The target was a bacterial acyl-CoA synthetase, possibly a single domain of it. Its site combined strand residues, a short loop and two helical stretches, and the binder was an antibody Fv, numbered sequentially along each chain.

Target sequence: MKPLKEIAQVIRSKNSGPFEITFDIIFKSLADYQQFLESGALTPGIVAELYQAPEEDIITFEGFEAARGLKITLPRPWQQGSIGESDMHGSQQYALLLDIQVPWS

Starting design: VH: QVQLVQSGAEVKKPGSSVKVSCKASGGTFSDYDIHWVRQAPGQGLEYLGYIDLDGGFTNYNEKFKGRVTITADKSTSTAYMELSSLRSEDTAVYYCARDDTYKGDNAFDYWGQGTMVTVSS VL: DVVMTQSPLSLPVTLGQPASISCRSSQSLQVKDVPTLLYWFQQRPGQSPRRLIYKASNRDSGVPDRFSGSGSGTDFTLKISRVEAEDVGVYYCMQAYEIQRTFGQGTKLEIK

Here is the predicted structure of the unmutated complex.
């Protein structure tokens, strides 16, 4: 088992609108990308549980082979710039992805 | 439609730096990665690295050992490549090319016109 | 790094005759259920490179149907069924299997 942060080349998030946040997980090679997808370590159900969102509310969960990456878009739990929000650009929301344990050999 | 227009030719001395610009028009700038490739006279193509225009992430060819820096300015739809500690072997045409990672199959479908950088000792 | 090796490096061809350019990768570019990220470019004299073929075998829009790409694993081929004068230039393969793209050395096609 390895944490996703040790496998992926890039893990990032960004607000993609006032009500949406997008995550990108980019791998060094196409083989790593495919091995990750086949591992089952991240699915729409796991994303839903991790971010406490209904699975049916996941807007995007798509692989992009030419990018060697996976894109995930979720509705935000709060509006951008709301009182109490500390990450107005959504750039730190990816932290929950970093320690996902992946069966990796 | 999509165009990548680069800055003009440069003549530099060894030990100096050069910064080449690549202005994109057409399409949605933030959906692209801008890649940099160079070609020494009479030689083949050599990959330098890229910037993801959405998040500002970069990845560089390790061969250049931190001499290359790639940046972008979203307000002007312009990417920049800076190469420092120039040597005569850095004399080349420098190209930018786009990769639309969000649409999946647009790897290097558009190229800039190239910028000749001459490093003379 | 994935090393891309082209052959031949120089290819003189008679007008109207076929041409074939080989590209070999230092490791397999094939991944189950995923397109092969192998690309072909043409660089005419004095011009920027132009993409001809994407994902090993798909011809770009505006590229004549006399150009075709094929191959899998480590061995790839660009074919021109009938060479025309406008085909003069240097041809490069490139892999995007890794973030760090690498190119073949180039094949210079000339009319003899």
């Amino acid at each position: 088992m390895k944490p996703l942060k040790e496998i992926a080349q890039v893990i990032r998030s960004k607000n993609s609108g006032p009500f949406e946040i997008t995550f990108d997980i980019i791998f060094k090679s196409l083989a790593d990308y495919q091995q990750f997808l086949e591992s089952g370590a991240l699915t729409p159900g796991i994303v839903a549980e991790l971010y406490q969102a209904p699975e049916e509310d996941i807007i995007t969960f798509e692989g992009f082979e030419a990018a060697r990456g996976l894109k995930i878009t979720l509705p935000r739990p709060w509006q951008q710039g709301s009182i109490g929000e500390s990450d107005m650009h959504g750039s730190q929301q990816y932290a929950l992805l970093l320690d996902i344990q992946v069966p990796w050999s | 439609q999509v165009q990548l227009v680069q800055s003009g030719a440069e003549v530099k001395k060894p030990g100096s730096s050069v910064k080449v610009s690549c202005k994109a028009s057409g399409g949605t700038f933030s959906d692209y990665d801008i890649h940099w490739v160079r070609q020494a006279p009479g030689q083949g193509l050599e990959y330098l690295g890229y910037i993801d225009l959405d998040g500002g992430f970069t990845n560089y060819n390790e061969k250049f050992k931190g001499r290359v820096t790639i940046t972008a300015d979203k307000s002007t739809s312009t990417a920049y490549m800076e190469l420092s500690s120039l040597r005569s072997e850095d004399t080349a045409v420098y190209y930018c090319a786009r990769d639309d990672t969000y649409k999946g199959d647009n790897a290097f479908d558009y190229w800039g016109q190239g910028t000749m950088v001459t490093v003379s000792s | 790094d994935v090393v891309m090796t082209q052959s031949p490096l120089s290819l003189p061809v008679t007008l109207g005759q076929p041409a074939s350019i080989s590209c070999r990768s230092s490791q397999s570019l094939q991944v189950k259920d995923v397109p092969t990220l192998l690309y072909w470019f043409q660089q005419r004299p004095g011009q920027s490179p132009r993409r001809l073929i994407y994902k090993a075998s798909n011809r770009d829009s505006g590229v004549p149907d006399r150009f075709s790409g094929s191959g899998s694993g480590t061995d790839f081929t660009l074919k021109i069924s009938r060479v025309e004068a406008e085909d003069v230039g240097v041809y490069y393969c490139m892999q995007a299997y890794e973030i760090q793209r690498t190119f073949g050395q180039g094949t210079k096609l000339e009319i003899k």

In the starting model, the light-chain loops covered target Lys28 to Gln34 and reached Glu65, Ala66 and Arg68. The heavy-chain loops met target Arg12, Lys14, Asp24, Ala67 and Lys71. All structures and binding effects here were computed, and only experiments could confirm them. Each variant was compared with the parent sequence, meaning the best design up to that point.

## Variant 1: light-chain V31W/L37G

Light-chain Val31 lay against target Leu30, Ala31 and Gln34, and light-chain Leu37 against target Leu30 and Ala66. When V31W/L37G was introduced, the predicted complex was weaker. No reliable binding geometry emerged. Tryptophan may have crowded the helix, or glycine may have left Leu30 poorly covered.

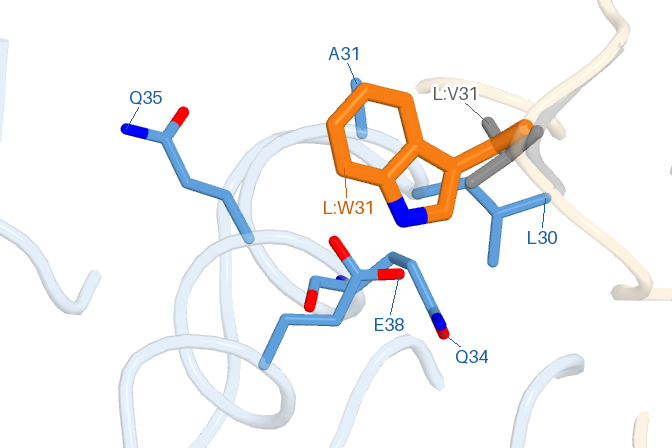
Light-chain V31W is overlaid on the parent pose near target Leu30, Ala31 and Gln34, with the old side chain gray, the new one orange and target residues blue. Only one of the repeated predictions is pictured each time, with dashes for its possible hydrogen bonds; the description keeps to bonds found in a majority of the models.

## Variant 2: heavy-chain G104S/light-chain R101H

Heavy-chain Gly104 grazed target Ala66, while light-chain Arg101 sat near target Arg68. The computed binding call for G104S/R101H was a gain, and both edits were carried forward. Each new residue only brushed the same neighbor. The mostly neutral histidine probably relieved repulsion between the arginines, although a contribution from serine could not be excluded.

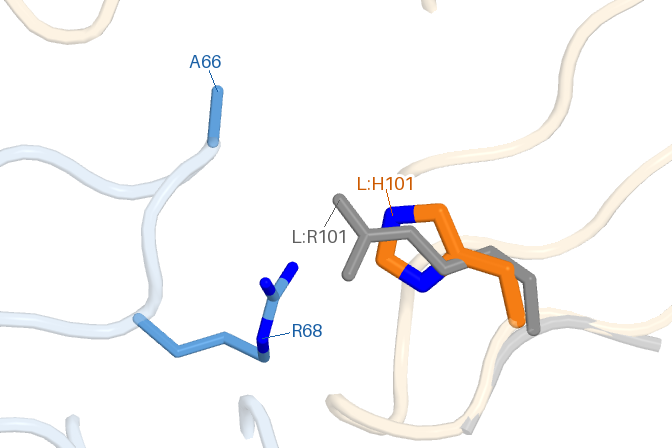
Light-chain R101H is shown with target Ala66 and Arg68.

## Variant 3: light-chain Y97L

Light-chain Tyr97 rested on target Ser29, Leu30 and Ala31, with a backbone-to-backbone hydrogen bond to Leu30. Carrying Y97L, the modelled complex appeared far less stable than that of the parent sequence. The antibody could not be placed with confidence. Leucine probably could not replace the broad ring lying across the start of this helix.

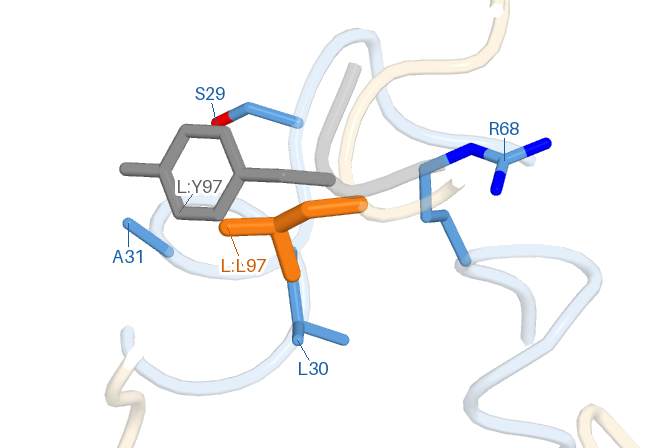
Light-chain Y97L is overlaid on the parent pose beside target Ser29, Leu30 and Ala31.

## Variant 4: heavy-chain Y102I/light-chain L37H

Heavy-chain Tyr102 contacted target Lys71, and light-chain Leu37 contacted target Leu30 and Ala66. On this prediction, Y102I/L37H would make binding weaker. Isoleucine met target Phe64 instead, histidine kept Leu30 and hydrogen-bonded to target Glu65, and light-chain Lys55 gained a salt bridge to that glutamate. These polar contacts apparently did not make up for losing the tyrosine, the leucine or both.

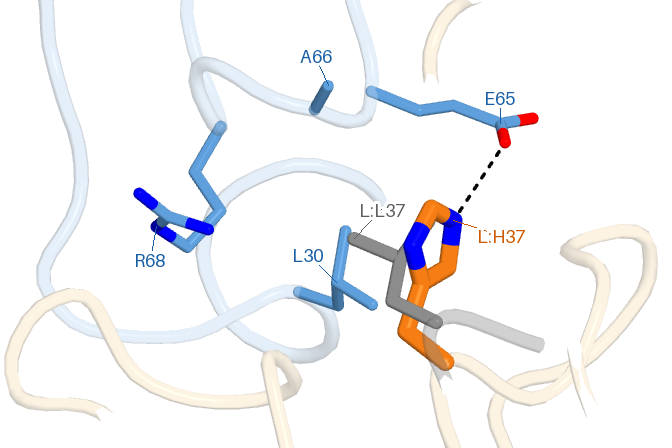
Light-chain L37H is shown with target Leu30, Glu65 and Ala66.

## Variant 5: heavy-chain F57Y/light-chain V34L

Heavy-chain Phe57 lay on target Val10 and Arg12, and light-chain Val34 on target Leu30 and Glu65. The F57Y/V34L variant's engagement with the target was predicted to intensify, and both edits were kept. Tyrosine preserved the ring's contacts, while leucine added target Tyr33 and Gln34. Fuller coverage of the helix was a plausible reason, though neither edit was tested alone.

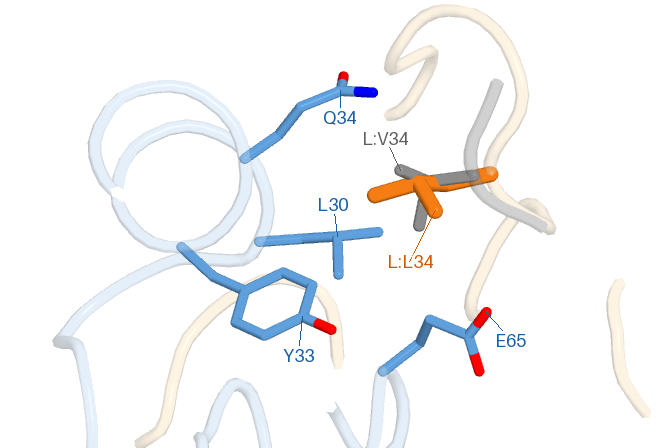
Light-chain V34L is shown with target Leu30, Tyr33, Gln34 and Glu65.

## Variant 6: heavy-chain T101R

Heavy-chain Thr101 sat against target Ala67. When T101R was introduced, the computed complex was tighter, and this became the parent sequence. Arginine kept the contact and added a backbone-to-backbone hydrogen bond with Ala67. Heavy-chain Ser104 settled against target Ala66 and light-chain Glu98 against target Ser29, while heavy-chain Tyr57 traded target Val10 for Asp24. With no new salt bridge, the benefit probably came from how the loop was seated.

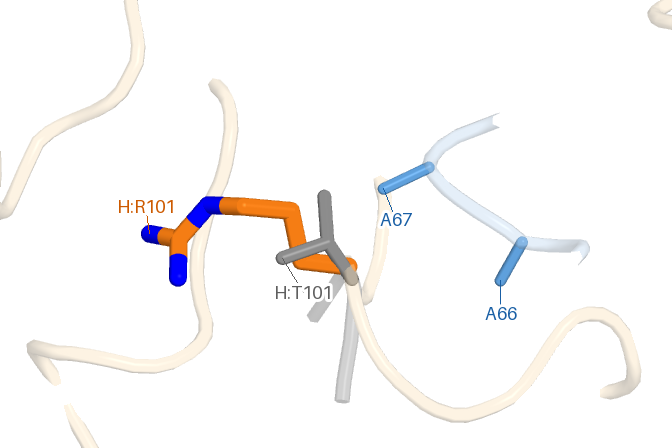
Heavy-chain T101R is shown with target Ala66 and Ala67.

## Variant 7: heavy-chain K103V/light-chain D33A

Heavy-chain Lys103 only brushed target Ala66, as light-chain Asp33 did target Gln34. The predicted binding call for K103V/D33A was a loss. Neither replacement held a lasting contact. Heavy-chain Asp52 gained a salt bridge to target Arg12, but heavy-chain Ser104 left Ala66 and light-chain Lys32 lost its backbone hydrogen bond to Gln34, suggesting an indirect effect through the loops.

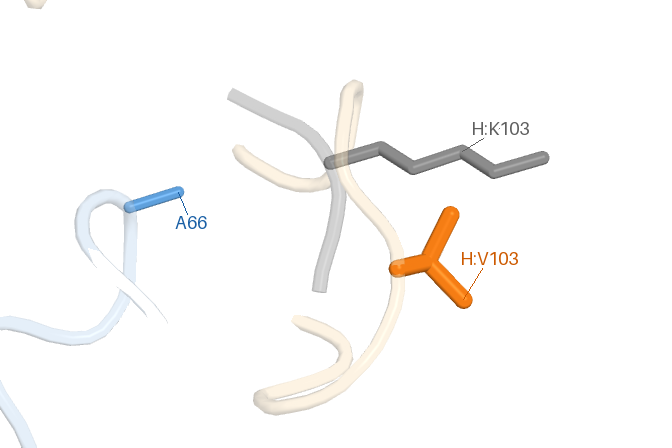
Heavy-chain K103V is shown with target Ala66.

## Variant 8: light-chain P35I/I99E

Light-chain Pro35 rested on target Glu65, while light-chain Ile99 lay against target Lys28 and shared a backbone hydrogen bond with it. Carrying P35I/I99E, the modelled complex appeared much less stable. No dependable arrangement was found. Losing proline may have loosened its loop, or glutamate may have suited the packing against Lys28 poorly despite its opposite charge.

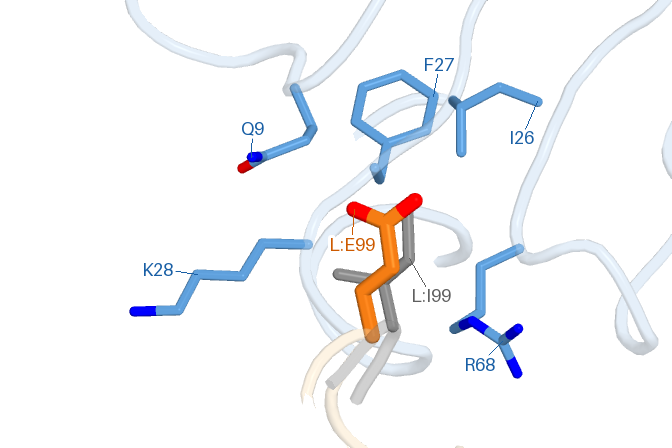
Light-chain I99E is overlaid on the parent pose near target Gln9, Ile26 and Lys28.

## Variant 9: heavy-chain S104N/light-chain L37V

Heavy-chain Ser104 contacted target Ala66, and light-chain Leu37 contacted target Leu30. On this prediction, S104N/L37V would make binding much weaker. Asparagine reached target Phe64 and hydrogen-bonded to Glu65, but the shorter valine hardly reached Leu30, and light-chain Lys32 lost its bond to target Gln34. Poorer contact with the helix may have outweighed the new hydrogen bonding.

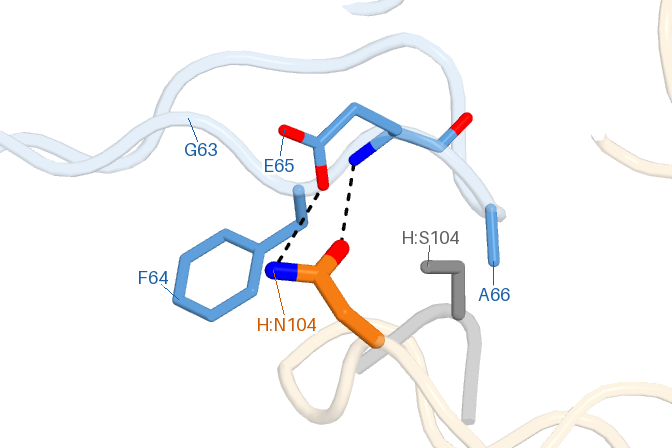
Heavy-chain S104N is shown with target Phe64, Glu65 and Ala66, with the parent overlaid on the variant's pose.

## Variant 10: light-chain V31K/D33E

Light-chain Val31 nestled among target Leu30, Ala31 and Gln34, and light-chain Asp33 grazed Gln34. The V31K/D33E variant's engagement was predicted to fade sharply. The model gave no trustworthy placement. A long, charged lysine was plausibly a poor substitute for compact valine, although the glutamate could also have contributed.

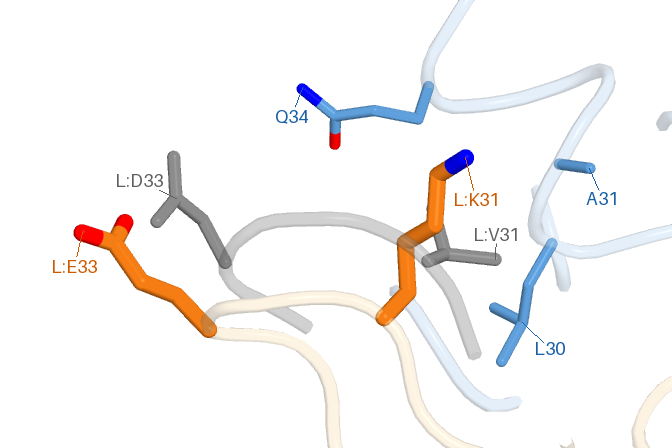
Light-chain V31K/D33E is shown with target Leu30, Ala31 and Gln34.

## Variant 11: heavy-chain N59L/light-chain L37E

Heavy-chain Asn59 skimmed target Gln9, and light-chain Leu37 leaned on target Leu30. When N59L/L37E was introduced, the predicted complex was far weaker. The new leucine made fuller contact with Gln9, but glutamate scarcely met Leu30, and heavy-chain Tyr102 lost target Lys71. Placing a charge beside nonpolar Leu30, near acidic target Glu65, was a likely cost, though the pairing left this unproven.

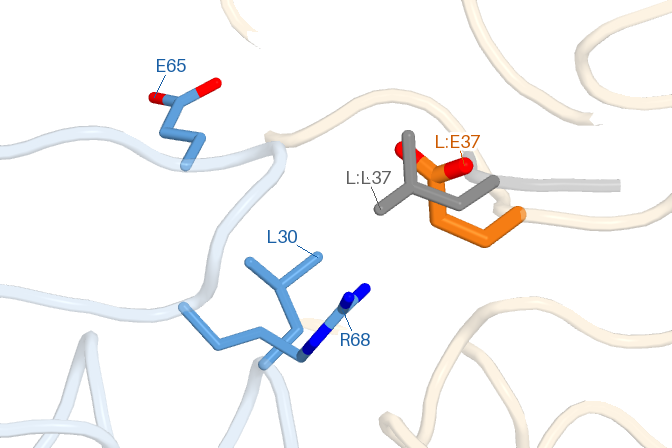
Light-chain L37E is shown with target Leu30, Glu65 and Arg68.

## Variant 12: heavy-chain S30T

Heavy-chain Ser30 had no consistent contact with the target. The computed binding call for S30T was essentially no change, and the edit was not kept. Threonine also stayed clear of the target, which probably explained the tolerance.

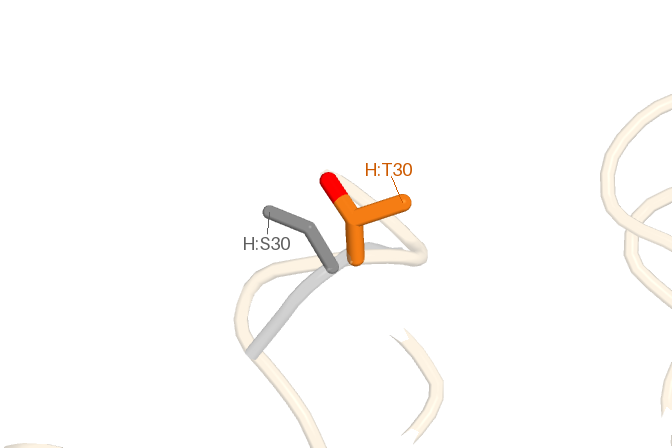
Heavy-chain S30T is shown with no target residue close enough to draw.

## Variant 13: heavy-chain N59S/light-chain D33N

Heavy-chain Asn59 and light-chain Asp33 lightly touched target Gln9 and Gln34, respectively. Carrying N59S/D33N, the modelled complex appeared less stable than that of the parent sequence. Serine lost touch with the target, the new asparagine still brushed Gln34, and heavy-chain Tyr57 exchanged target Arg12 for Val10. These small shifts did not clearly explain the loss.

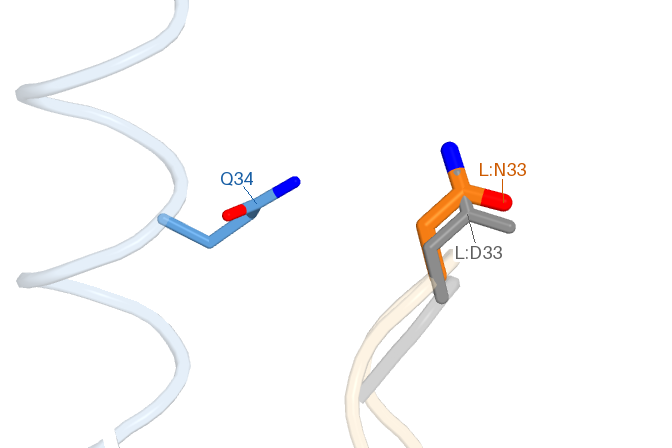
Light-chain D33N is shown with target Gln34.

## Variant 14: light-chain D33R

Light-chain Asp33 made only marginal contact with target Gln34. On this prediction, D33R would make binding much weaker. Arginine found no stable partner, while heavy-chain Ser104 lost target Ala66 and light-chain Glu98 lost target Ser29. Direct contacts did not account for so large an effect; the charge reversal may have disturbed the loop or its electrostatic surroundings.

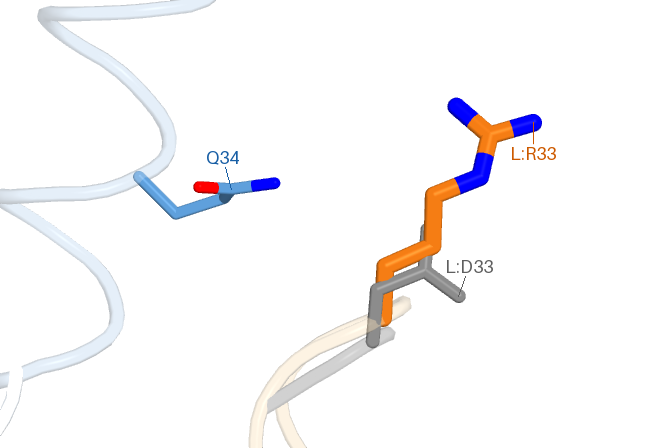
Light-chain D33R is shown with target Gln34.

## Variant 15: heavy-chain R101F

Heavy-chain Arg101 held target Ala67 through packing and a backbone hydrogen bond. The R101F variant's engagement was predicted to fade markedly. Phenylalanine contacted target Ile26, Ala67 and Lys71, but the hydrogen bond disappeared, as did the contacts with target Asp24, Ser29 and Ala66 that had arrived with T101R. Accommodating the ring probably unseated the loop.

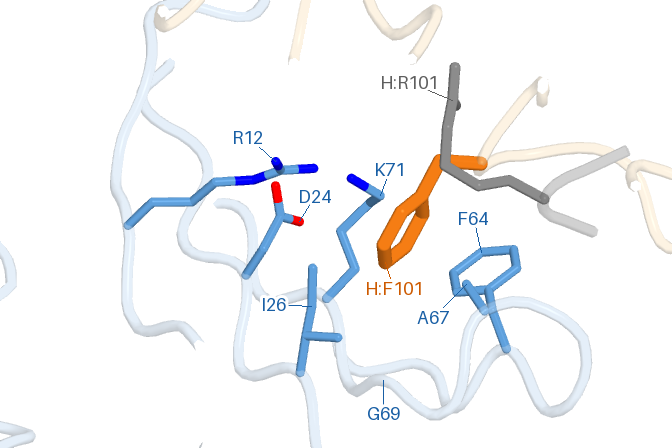
Heavy-chain R101F is shown with target Ile26, Ala67 and Lys71.

## Variant 16: heavy-chain G55K

Heavy-chain Gly55 just reached target Lys14. When G55K was introduced, the computed complex was weaker. Lysine lay along target Ser13, Lys14, Thr22 and Asp24 and formed a salt bridge with Asp24, while light-chain Glu98 lost target Ser29. The added contacts did not explain the result; the loop may have needed glycine's backbone freedom.

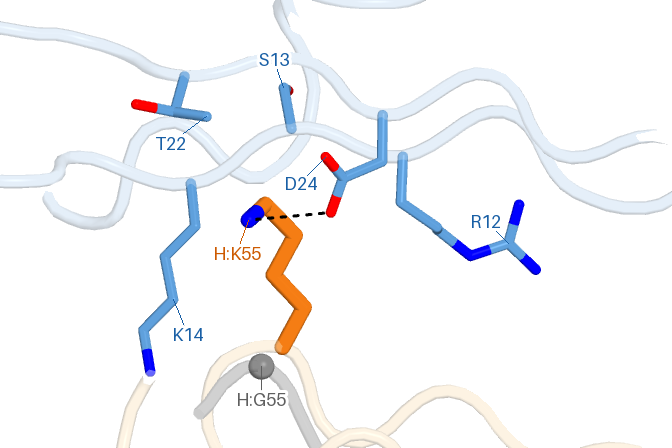
Heavy-chain G55K is shown with target Ser13, Lys14, Thr22 and Asp24.

## The resulting design

Variant 6 was the best overall, carrying heavy-chain F57Y/T101R/G104S and light-chain V34L/R101H. Its predicted binding was far better than that of the starting design, and its interface was modelled with moderate confidence.

Final design: VH: QVQLVQSGAEVKKPGSSVKVSCKASGGTFSDYDIHWVRQAPGQGLEYLGYIDLDGGYTNYNEKFKGRVTITADKSTSTAYMELSSLRSEDTAVYYCARDDRYKSDNAFDYWGQGTMVTVSS VL: DVVMTQSPLSLPVTLGQPASISCRSSQSLQVKDLPTLLYWFQQRPGQSPRRLIYKASNRDSGVPDRFSGSGSGTDFTLKISRVEAEDVGVYYCMQAYEIQHTFGQGTKLEIK

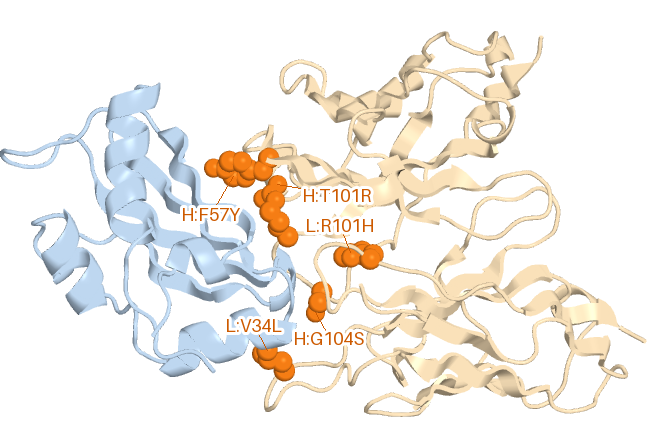
The final complex is shown with the target pale blue, the binder pale orange and the side chains that differ from the start as orange spheres.

## What the predictions favored

The predictions favored close nonpolar coverage of target Leu30 and its helix. In the light chain, this meant compact Val31, leucines at positions 34 and 37, and aromatic Tyr97, although only Tyr97 was tested alone. Light-chain Pro35 and Ile99 flanked this patch at target Glu65 and Lys28. The favored designs also kept light-chain Asp33 and placed histidine rather than arginine at light-chain position 101, near target Arg68.

In the heavy chain, the predictions preferred Arg101, with its backbone bonded to target Ala67, over threonine or phenylalanine. It was accompanied by small Ser104 against target Ala66, aromatic Tyr102 against Phe64 and Lys71, Tyr57 against Arg12, and acidic Asp54 paired with Lys14, with glycine retained next to it at position 55.

The predictions argued against bulk or charge at light-chain position 31, shorter or polar residues at 37, and positive charge at 33. Extra contacts alone were a poor guide, since several variants gained hydrogen bonds or salt bridges while losing existing packing or backbone bonds, and were predicted to bind more weakly.